# Redesigning a minibinder against a PPOX class oxidoreductase

Our target was a PPOX class F420-dependent oxidoreductase from unclassified Halobacteriales.

Target sequence: MAEDIPAQYHDLFDEPNFATFATKMPAGTPQQTVVWVDREERESVDRVLVNTERGRQKERNVQRDPLVGVCIIDPEDGYRYVSVRGRVEEVTAEGADDHADMLARQYMDVEEYPSREEEEGDRVVLRVEPLRVTGTESA

Starting minibinder: GESESEEEFEAEIFFEEMSEGDSYDEIIDYLQDEIEEVQTMIFLIQMQIERNEKKGNPKKNAYLYAILFELMAQLAFLLQQLQSVIEQAP

Predicted starting complex, target first:
């Protein structure tokens, strides 16, 4: 029962804003990390993309339980936010290095993700299908 | 002079969260992973703050500083938790 991301919140995903990404630990308690995100346009329901290393706790968490949360608060208006409850539908290394570089250009204005050669694991994209999208209407 | 009970209580919380056969090594690995995640994001946010200042557009930096300070507090907490778990390990 996927739910699309309303257009009024697209800027929050498309601009280099920081998101909180929630995953479930083995005991079912939440782990929250600060991440970069972007929005992948799709035919009917857009996706939220998160880039991480394979083997990171958040990646291990979503492999076990794909239910996740993503929240972005407008950096210029703390009363404006979007919150996504979603499911990771895919974890893939395909294009993940290029995706990490694109995010680094967007967020840091550098050509490549810094220190990639020092990372031990593959980069992966976590592709999140939004199940429920809520937020403030004052956008 | 913090009490011994505070450190013991924090370690018990992590053991409860890391059920199903977790060991001290697994808990330490989890904490180190979180510390690295937080350290990386602190670094990236500091670079973004610096770039916004150089572009003459520091308006977003107040919000970025708020995120940064929260991450620094989280880092301090995680380092304390890691030390506590290491001291309790055999």
């Amino acid at each position: 029962m996927a739910e699309d991301i309303p257009a009024q919140y697209h800027d929050l995903f498309d601009e280099p804003n920081f998101a909180t990404f929630a995953t479930k630990m083995p005991a079912g308690t939440p782990q929250q990390t600060v991440v970069w995100v972007d929005r992948e346009e799709r035919e009917s329901v857009d996706r939220v993309l998160v880039n991480t290393e394979r083997g990171r706790q958040k990646e291990r968490n979503v492999q076990r339980d794909p239910l996740v949360g993503v929240c972005i608060i407008d950096p210029e208006d703390g009363y404006r936010y979007v919150s996504v409850r979603g499911r990771v539908e895919e974890v893939t290394a395909e294009g993940a290095d290029d995706h990490a570089d694109m995010l680094a250009r967007q967020y840091m204005d550098v050509e490549e993700y810094p220190s990639r050669e020092e990372e031990e694991g593959d980069r992966v994209v976590l592709r999140v299908e939004p199940l429920r999208v809520t937020g403030t209407e004052s956008a | 002079g913090e009490s011994e009970s505070e450190e013991e209580f924090e370690a018990e919380i992590f053991f409860e969260e890391m059920s199903e056969g977790d060991s001290y090594d697994e808990i330490i690995d989890y904490l180190q992973d979180e510390i690295e995640e937080v350290q990386t994001m602190i670094f990236l946010i500091q670079m973004q703050i610096e770039r916004n200042e150089k572009k003459g557009n520091p308006k977003k930096n107040a919000y970025l500083y708020a995120i940064l300070f929260e991450l620094m507090a989280q880092l301090a907490f995680l380092l304390q938790q890691l030390q506590s778990v290491i001291e309790q390990a055999p």

Every structure and outcome I describe is a computed prediction, and none was measured in a lab.

## Round 1: Y63L

We began on the binder's third helix, where Tyr63 rested against the target's Pro75. The predicted binding outlook for Y63L was negative. The variant could not be placed reliably, so I can only suspect that this spot prefers an aromatic ring.

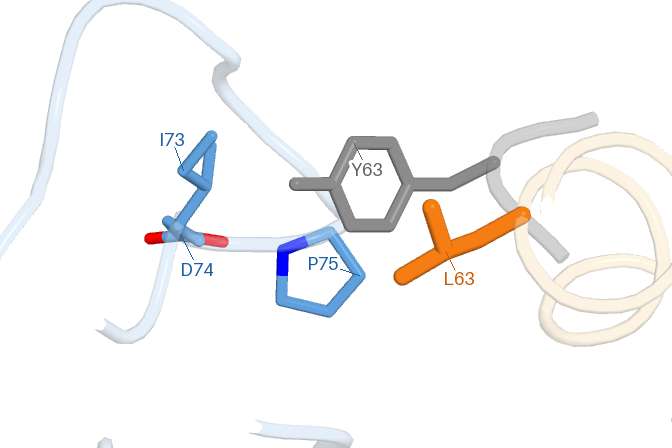
Y63L near target Ile73, Asp74 and Pro75, with the old side chain gray, the new one orange and target residues blue. Throughout, dashed lines are the polar contacts of just the one model drawn; some don't hold up in repeat predictions, and the text doesn't count them.

## Round 2: L44F and M47D

On binder helix 2, Leu44 touched target Trp36, Met108 and Pro114, while Met47 also met that methionine. The computed verdict on the pair was improved binding, making it the baseline.

Phe44 kept those partners and added target Tyr113, whereas Asp47 only grazed target Tyr107 and Met108. A larger ring plausibly suited this aromatic neighborhood, though neither change was tested alone.

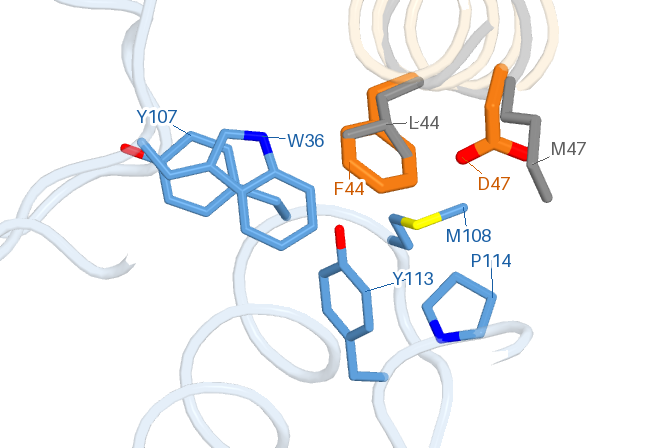
L44F and M47D with target Trp36, Tyr107, Met108, Tyr113 and Pro114.

## Round 3: F44Y and I67M

Binder Phe44 sat in that same pocket, and Ile67 lay against target Phe18 and Val34. Following F44Y and I67M, predicted binding was reduced, and the baseline stayed.

Tyr44 hydrogen-bonded to target Tyr113 and traded Pro114 for Phe18, while Met67 kept isoleucine's partners. Burying a hydroxyl or ordering a flexible methionine may have cost more than the new bond returned.

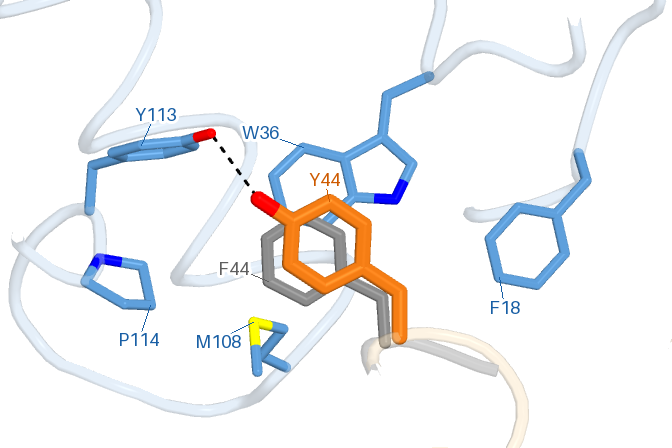
F44Y among target Phe18, Trp36, Met108, Tyr113 and Pro114.

## Round 4: Y63F and I67L

Binder Tyr63 touched target Pro75 and hydrogen-bonded to the backbone of Phe18; binder Ile67 still met target Phe18 and Val34. Compared with the baseline, this pair was predicted to enhance affinity, and both changes carried forward.

Phe63 gave up the hydrogen bond but reached target Ile73 as well as Pro75. Leu67 kept the same neighbors. I infer a better fit to this nonpolar surface.

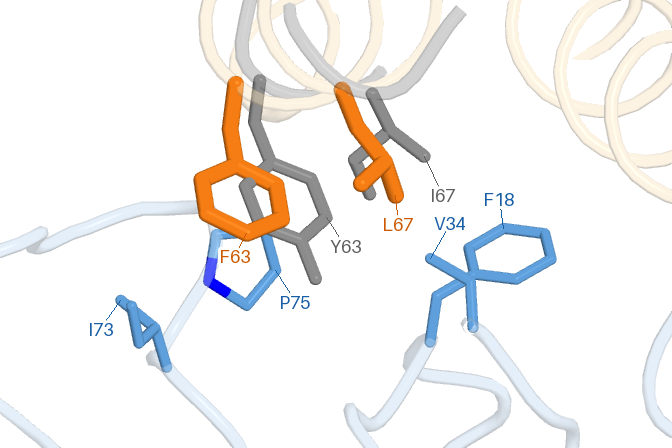
Y63F and I67L with target Phe18, Val34, Ile73 and Pro75.

## Round 5: E36Y

Glu36, on binder helix 2, formed a salt bridge with target Arg56. The E36Y variant was modelled to bind better and became the baseline.

Tyr36 lay against that arginine and hydrogen-bonded to target Glu53. Tyrosine probably served both neighbors, offering a flat face to the cation and a hydroxyl to an acid that glutamate would repel.

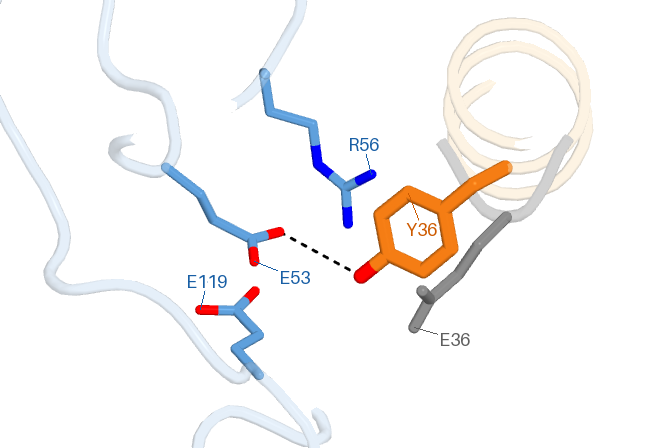
E36Y near target Glu53, Arg56 and Glu119.

## Round 6: D47Y and L67F

Binder Asp47 contacted target Met108, and Leu67 covered target Phe18 and Val34. The way I read the prediction, these two changes were a large loss for binding, and neither stayed.

No dependable pose emerged. Crowding by Phe67 is one possibility, but I cannot separate the two changes.

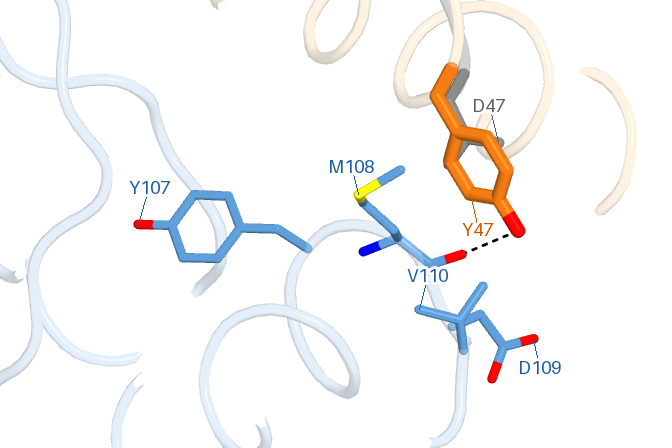
D47Y beside target Tyr107, Met108, Asp109 and Val110.

## Round 7: M41L and K59F

Binder Met41 also covered target Phe18 and Val34, while Lys59, in a binder loop, touched target Glu76. The computed binding outlook for M41L with K59F was strongly negative, so the baseline held.

The complex was too uncertain to interpret. Leucine's branching might have fitted poorly, or phenylalanine might have been a poor partner for the acid.

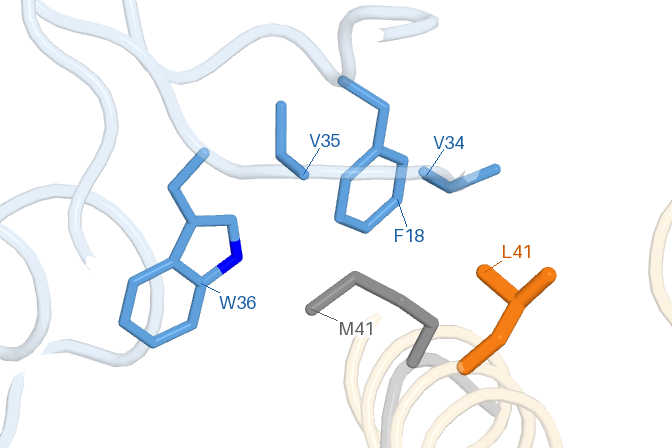
M41L with target Phe18, Val34, Val35 and Trp36.

## Round 8: L67I

Here binder Leu67, against target Phe18 and Val34, reverted to isoleucine. The predicted verdict was reduced binding, and leucine remained.

Ile67 lost target Val34 and only brushed Phe18. Because these side chains are isomers, shape seemed to matter, suggesting that leucine had contributed in round 4.

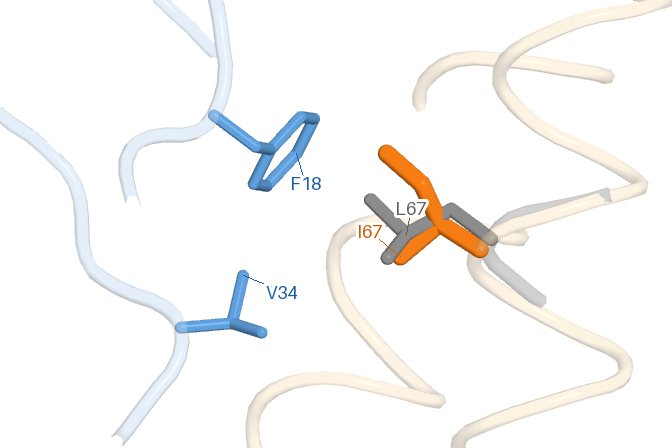
L67I beside target Phe18 and Val34.

## Round 9: E17R and R51D

Glu17, on binder helix 1, touched target Thr29 and shared a backbone hydrogen bond with Ala27. Binder Arg51 lay against target Met108 and formed a salt bridge with Asp109. Following both charge reversals, predicted binding fell sharply, and they were dropped.

There was no trustworthy pose, but repulsion between binder Asp51 and target Asp109 would be a reasonable explanation.

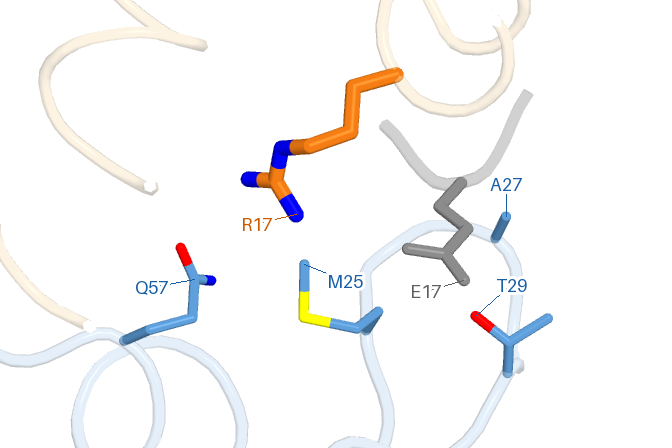
E17R, laid onto the earlier design's pose, near target Met25, Ala27, Thr29 and Gln57.

## Round 10: E17N and I45T

Binder Glu17 still met target Ala27 and Thr29, and Ile45 leaned on target Phe18. Relative to the baseline, these substitutions were predicted to reduce affinity greatly, and were discarded.

Without a reliable complex, my guess is that polar threonine was a poor match for the target's aromatic ring, although Asn17 may have contributed.

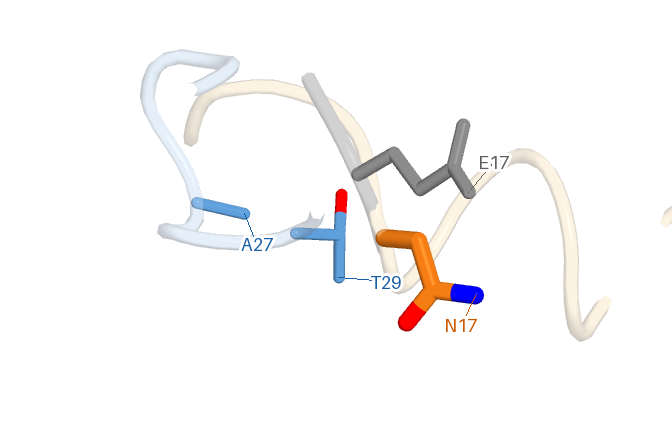
E17N near target Ala27 and Thr29.

## Round 11: E34H

Glu34, on binder helix 2, hydrogen-bonded to target Gln31. The E34H variant was expected to bind about as well, and the baseline stood.

His34 lost that bond and merely skimmed target Gln32. Apparently the bond added little, perhaps because water could substitute.

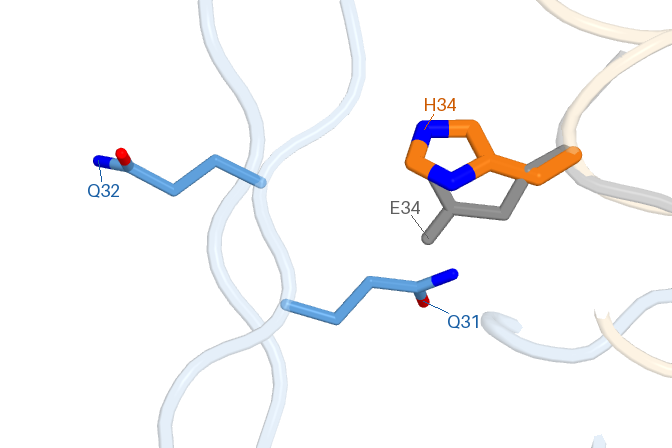
E34H beside target Gln31 and Gln32.

## Round 12: R51P and L71R

Binder Arg51 engaged target Met108 and Asp109, while Leu71, on helix 3, touched target Val34. As I saw it, this pair was a major loss for predicted binding, and it went no further.

No clear pose resulted, but either change could have been responsible. Proline disrupts helices and cannot form the salt bridge, and Arg71 would bring charge to a nonpolar patch.

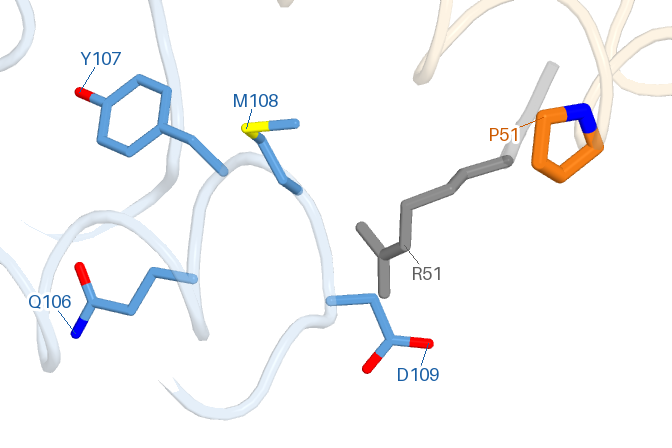
R51P near target Gln106, Tyr107, Met108 and Asp109.

## Round 13: E17M and D47W

We returned to binder Glu17, beside target Ala27 and Thr29, and binder Asp47, against target Met108. The modelled binding outlook was neutral, and neither change was kept.

Met17 lost both contacts and only grazed target Met25. Trp47 touched target Met108 and Val110, hydrogen-bonding to the former's backbone. The effects may have cancelled, but tolerance of tryptophan made Phe67 my likelier suspect for round 6.

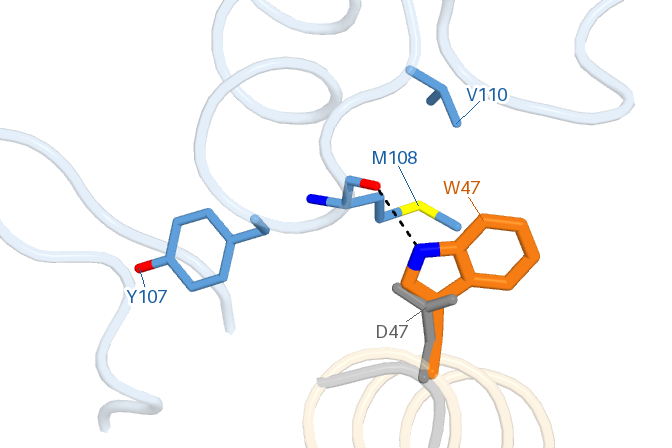
D47W with target Tyr107, Met108 and Val110.

## Round 14: M41A and I45V

Both changes shortened binder side chains: Met41 touched target Phe18 and Val34, and Ile45 shared that phenylalanine. The computed verdict was improved binding, giving a new baseline.

Ala41 retained only target Val34, and Val45 kept target Phe18. Elsewhere, binder Glu37 reached target Thr33 and binder Arg51 hydrogen-bonded to the backbone of target Tyr107, although binder Leu71 lost its contact. Less bulk may have let helix 2 settle more comfortably.

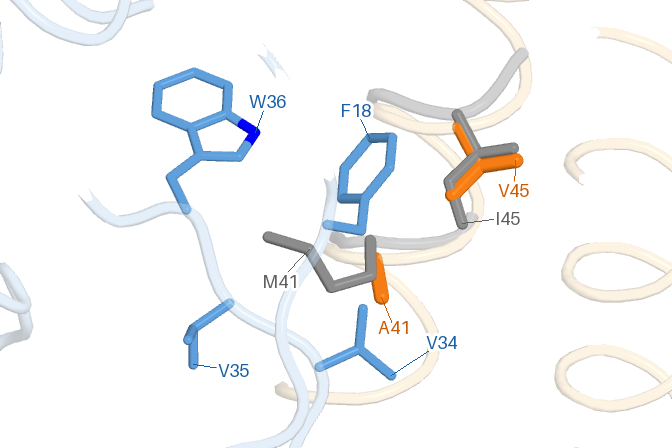
M41A and I45V with target Phe18, Val34, Val35 and Trp36.

## Round 15: Q32K and Y65K

Neither Gln32 nor Tyr65, on binder helices 2 and 3, touched the target consistently. Following their replacement with lysines, predicted binding was essentially unaltered, and the baseline remained.

The lysines found no lasting partners either, which probably explains the indifference.

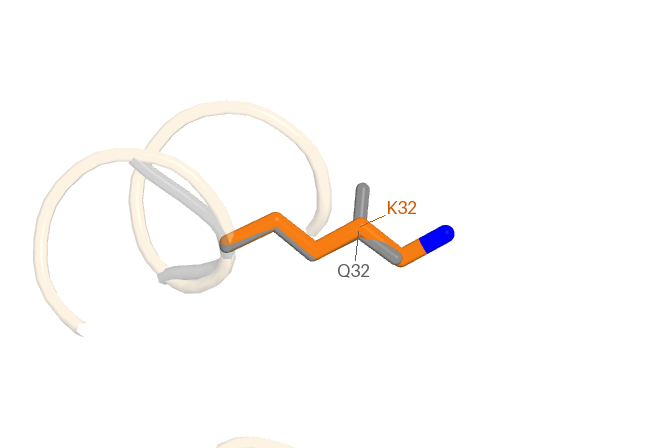
Q32K, with no target residue close enough to draw.

## Round 16: F63Y and L64R

Binder Phe63 rested on target Ile73 and Pro75, and Leu64 on target Phe18. Against the baseline, this pair was predicted to reduce affinity and was set aside.

Tyr63 lost target Ile73, while Arg64 left target Phe18 and only brushed Pro16, Asn17 and Pro75. Added polarity seemed to erode the nonpolar packing.

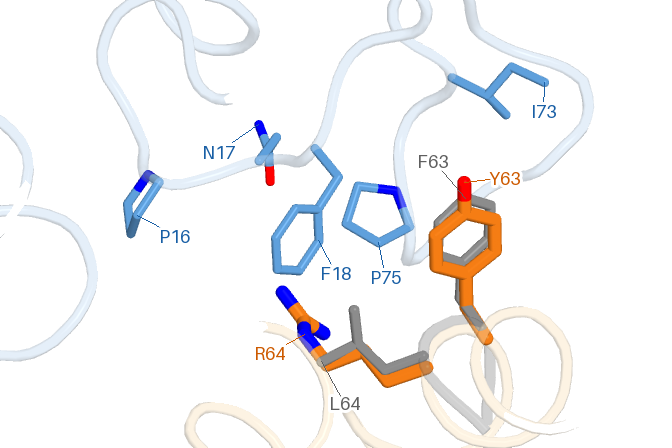
F63Y and L64R with target Pro16, Asn17, Phe18, Ile73 and Pro75.

## Round 17: M18N and D22M

Binder Met18 scarcely reached target Met25, and Asp22, in a binder loop, had no stable target partner. The variant was modelled to bind about as well and was not adopted.

Asn18 just grazed target Thr29 and Met22 remained unengaged, suggesting that both positions were peripheral.

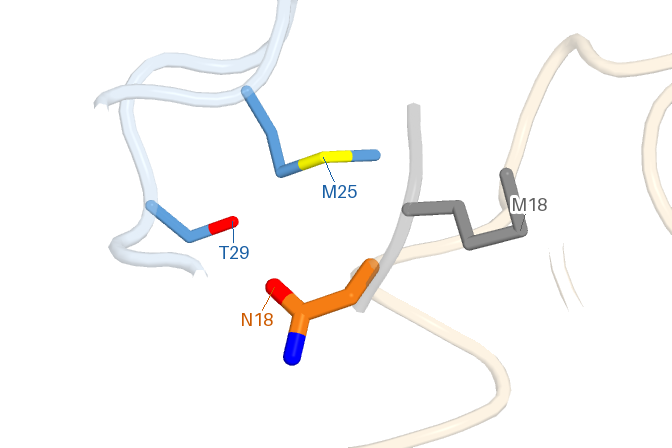
M18N near target Met25 and Thr29.

## The resulting design: E36Y, M41A, L44F, I45V, M47D, Y63F and I67L

The best design came from round 14 and was predicted to bind far better than the start, with a confidently modelled interface.

Final sequence: GESESEEEFEAEIFFEEMSEGDSYDEIIDYLQDEIYEVQTAIFFVQDQIERNEKKGNPKKNAFLYALLFELMAQLAFLLQQLQSVIEQAP

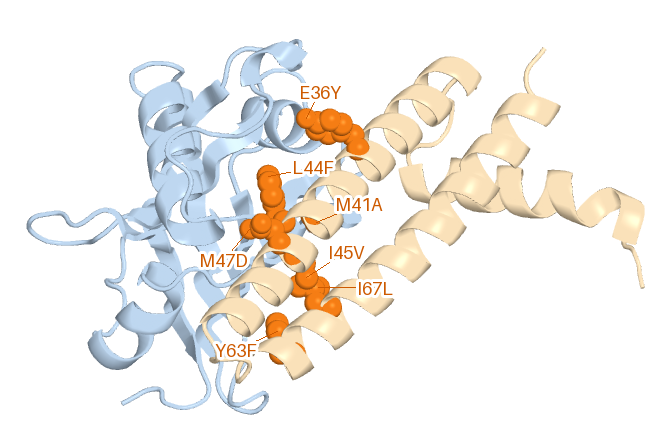
The final complex, with the target pale blue, the binder pale orange and side chains that differ from the start as orange spheres.

So what did this target want? The predictions favored a nonpolar core on binder helices 2 and 3. Phe44 sat among target Phe18, Trp36, Met108, Tyr113 and Pro114, and Phe63 covered target Ile73 and Pro75. Around target Phe18 and Val34, the preferred binder combination was small Ala41 and Val45 with leucines at 64 and 67.

Around that core, they favored binder Tyr36 against target Glu53 and Arg56. The best design also paired binder Arg51 and Lys55 with target Asp109, and kept binder Lys59 and Lys60 near target Glu76. Binder positions 18, 22, 32, 34 and 65 tolerated the substitutions tried.

The predictions argued against isoleucine at 67 and leucine at 63. More tentatively, since the evidence came from paired changes, they disfavored phenylalanine at 67, polar or charged groups in the core, and removing positive charges beside the target's acids.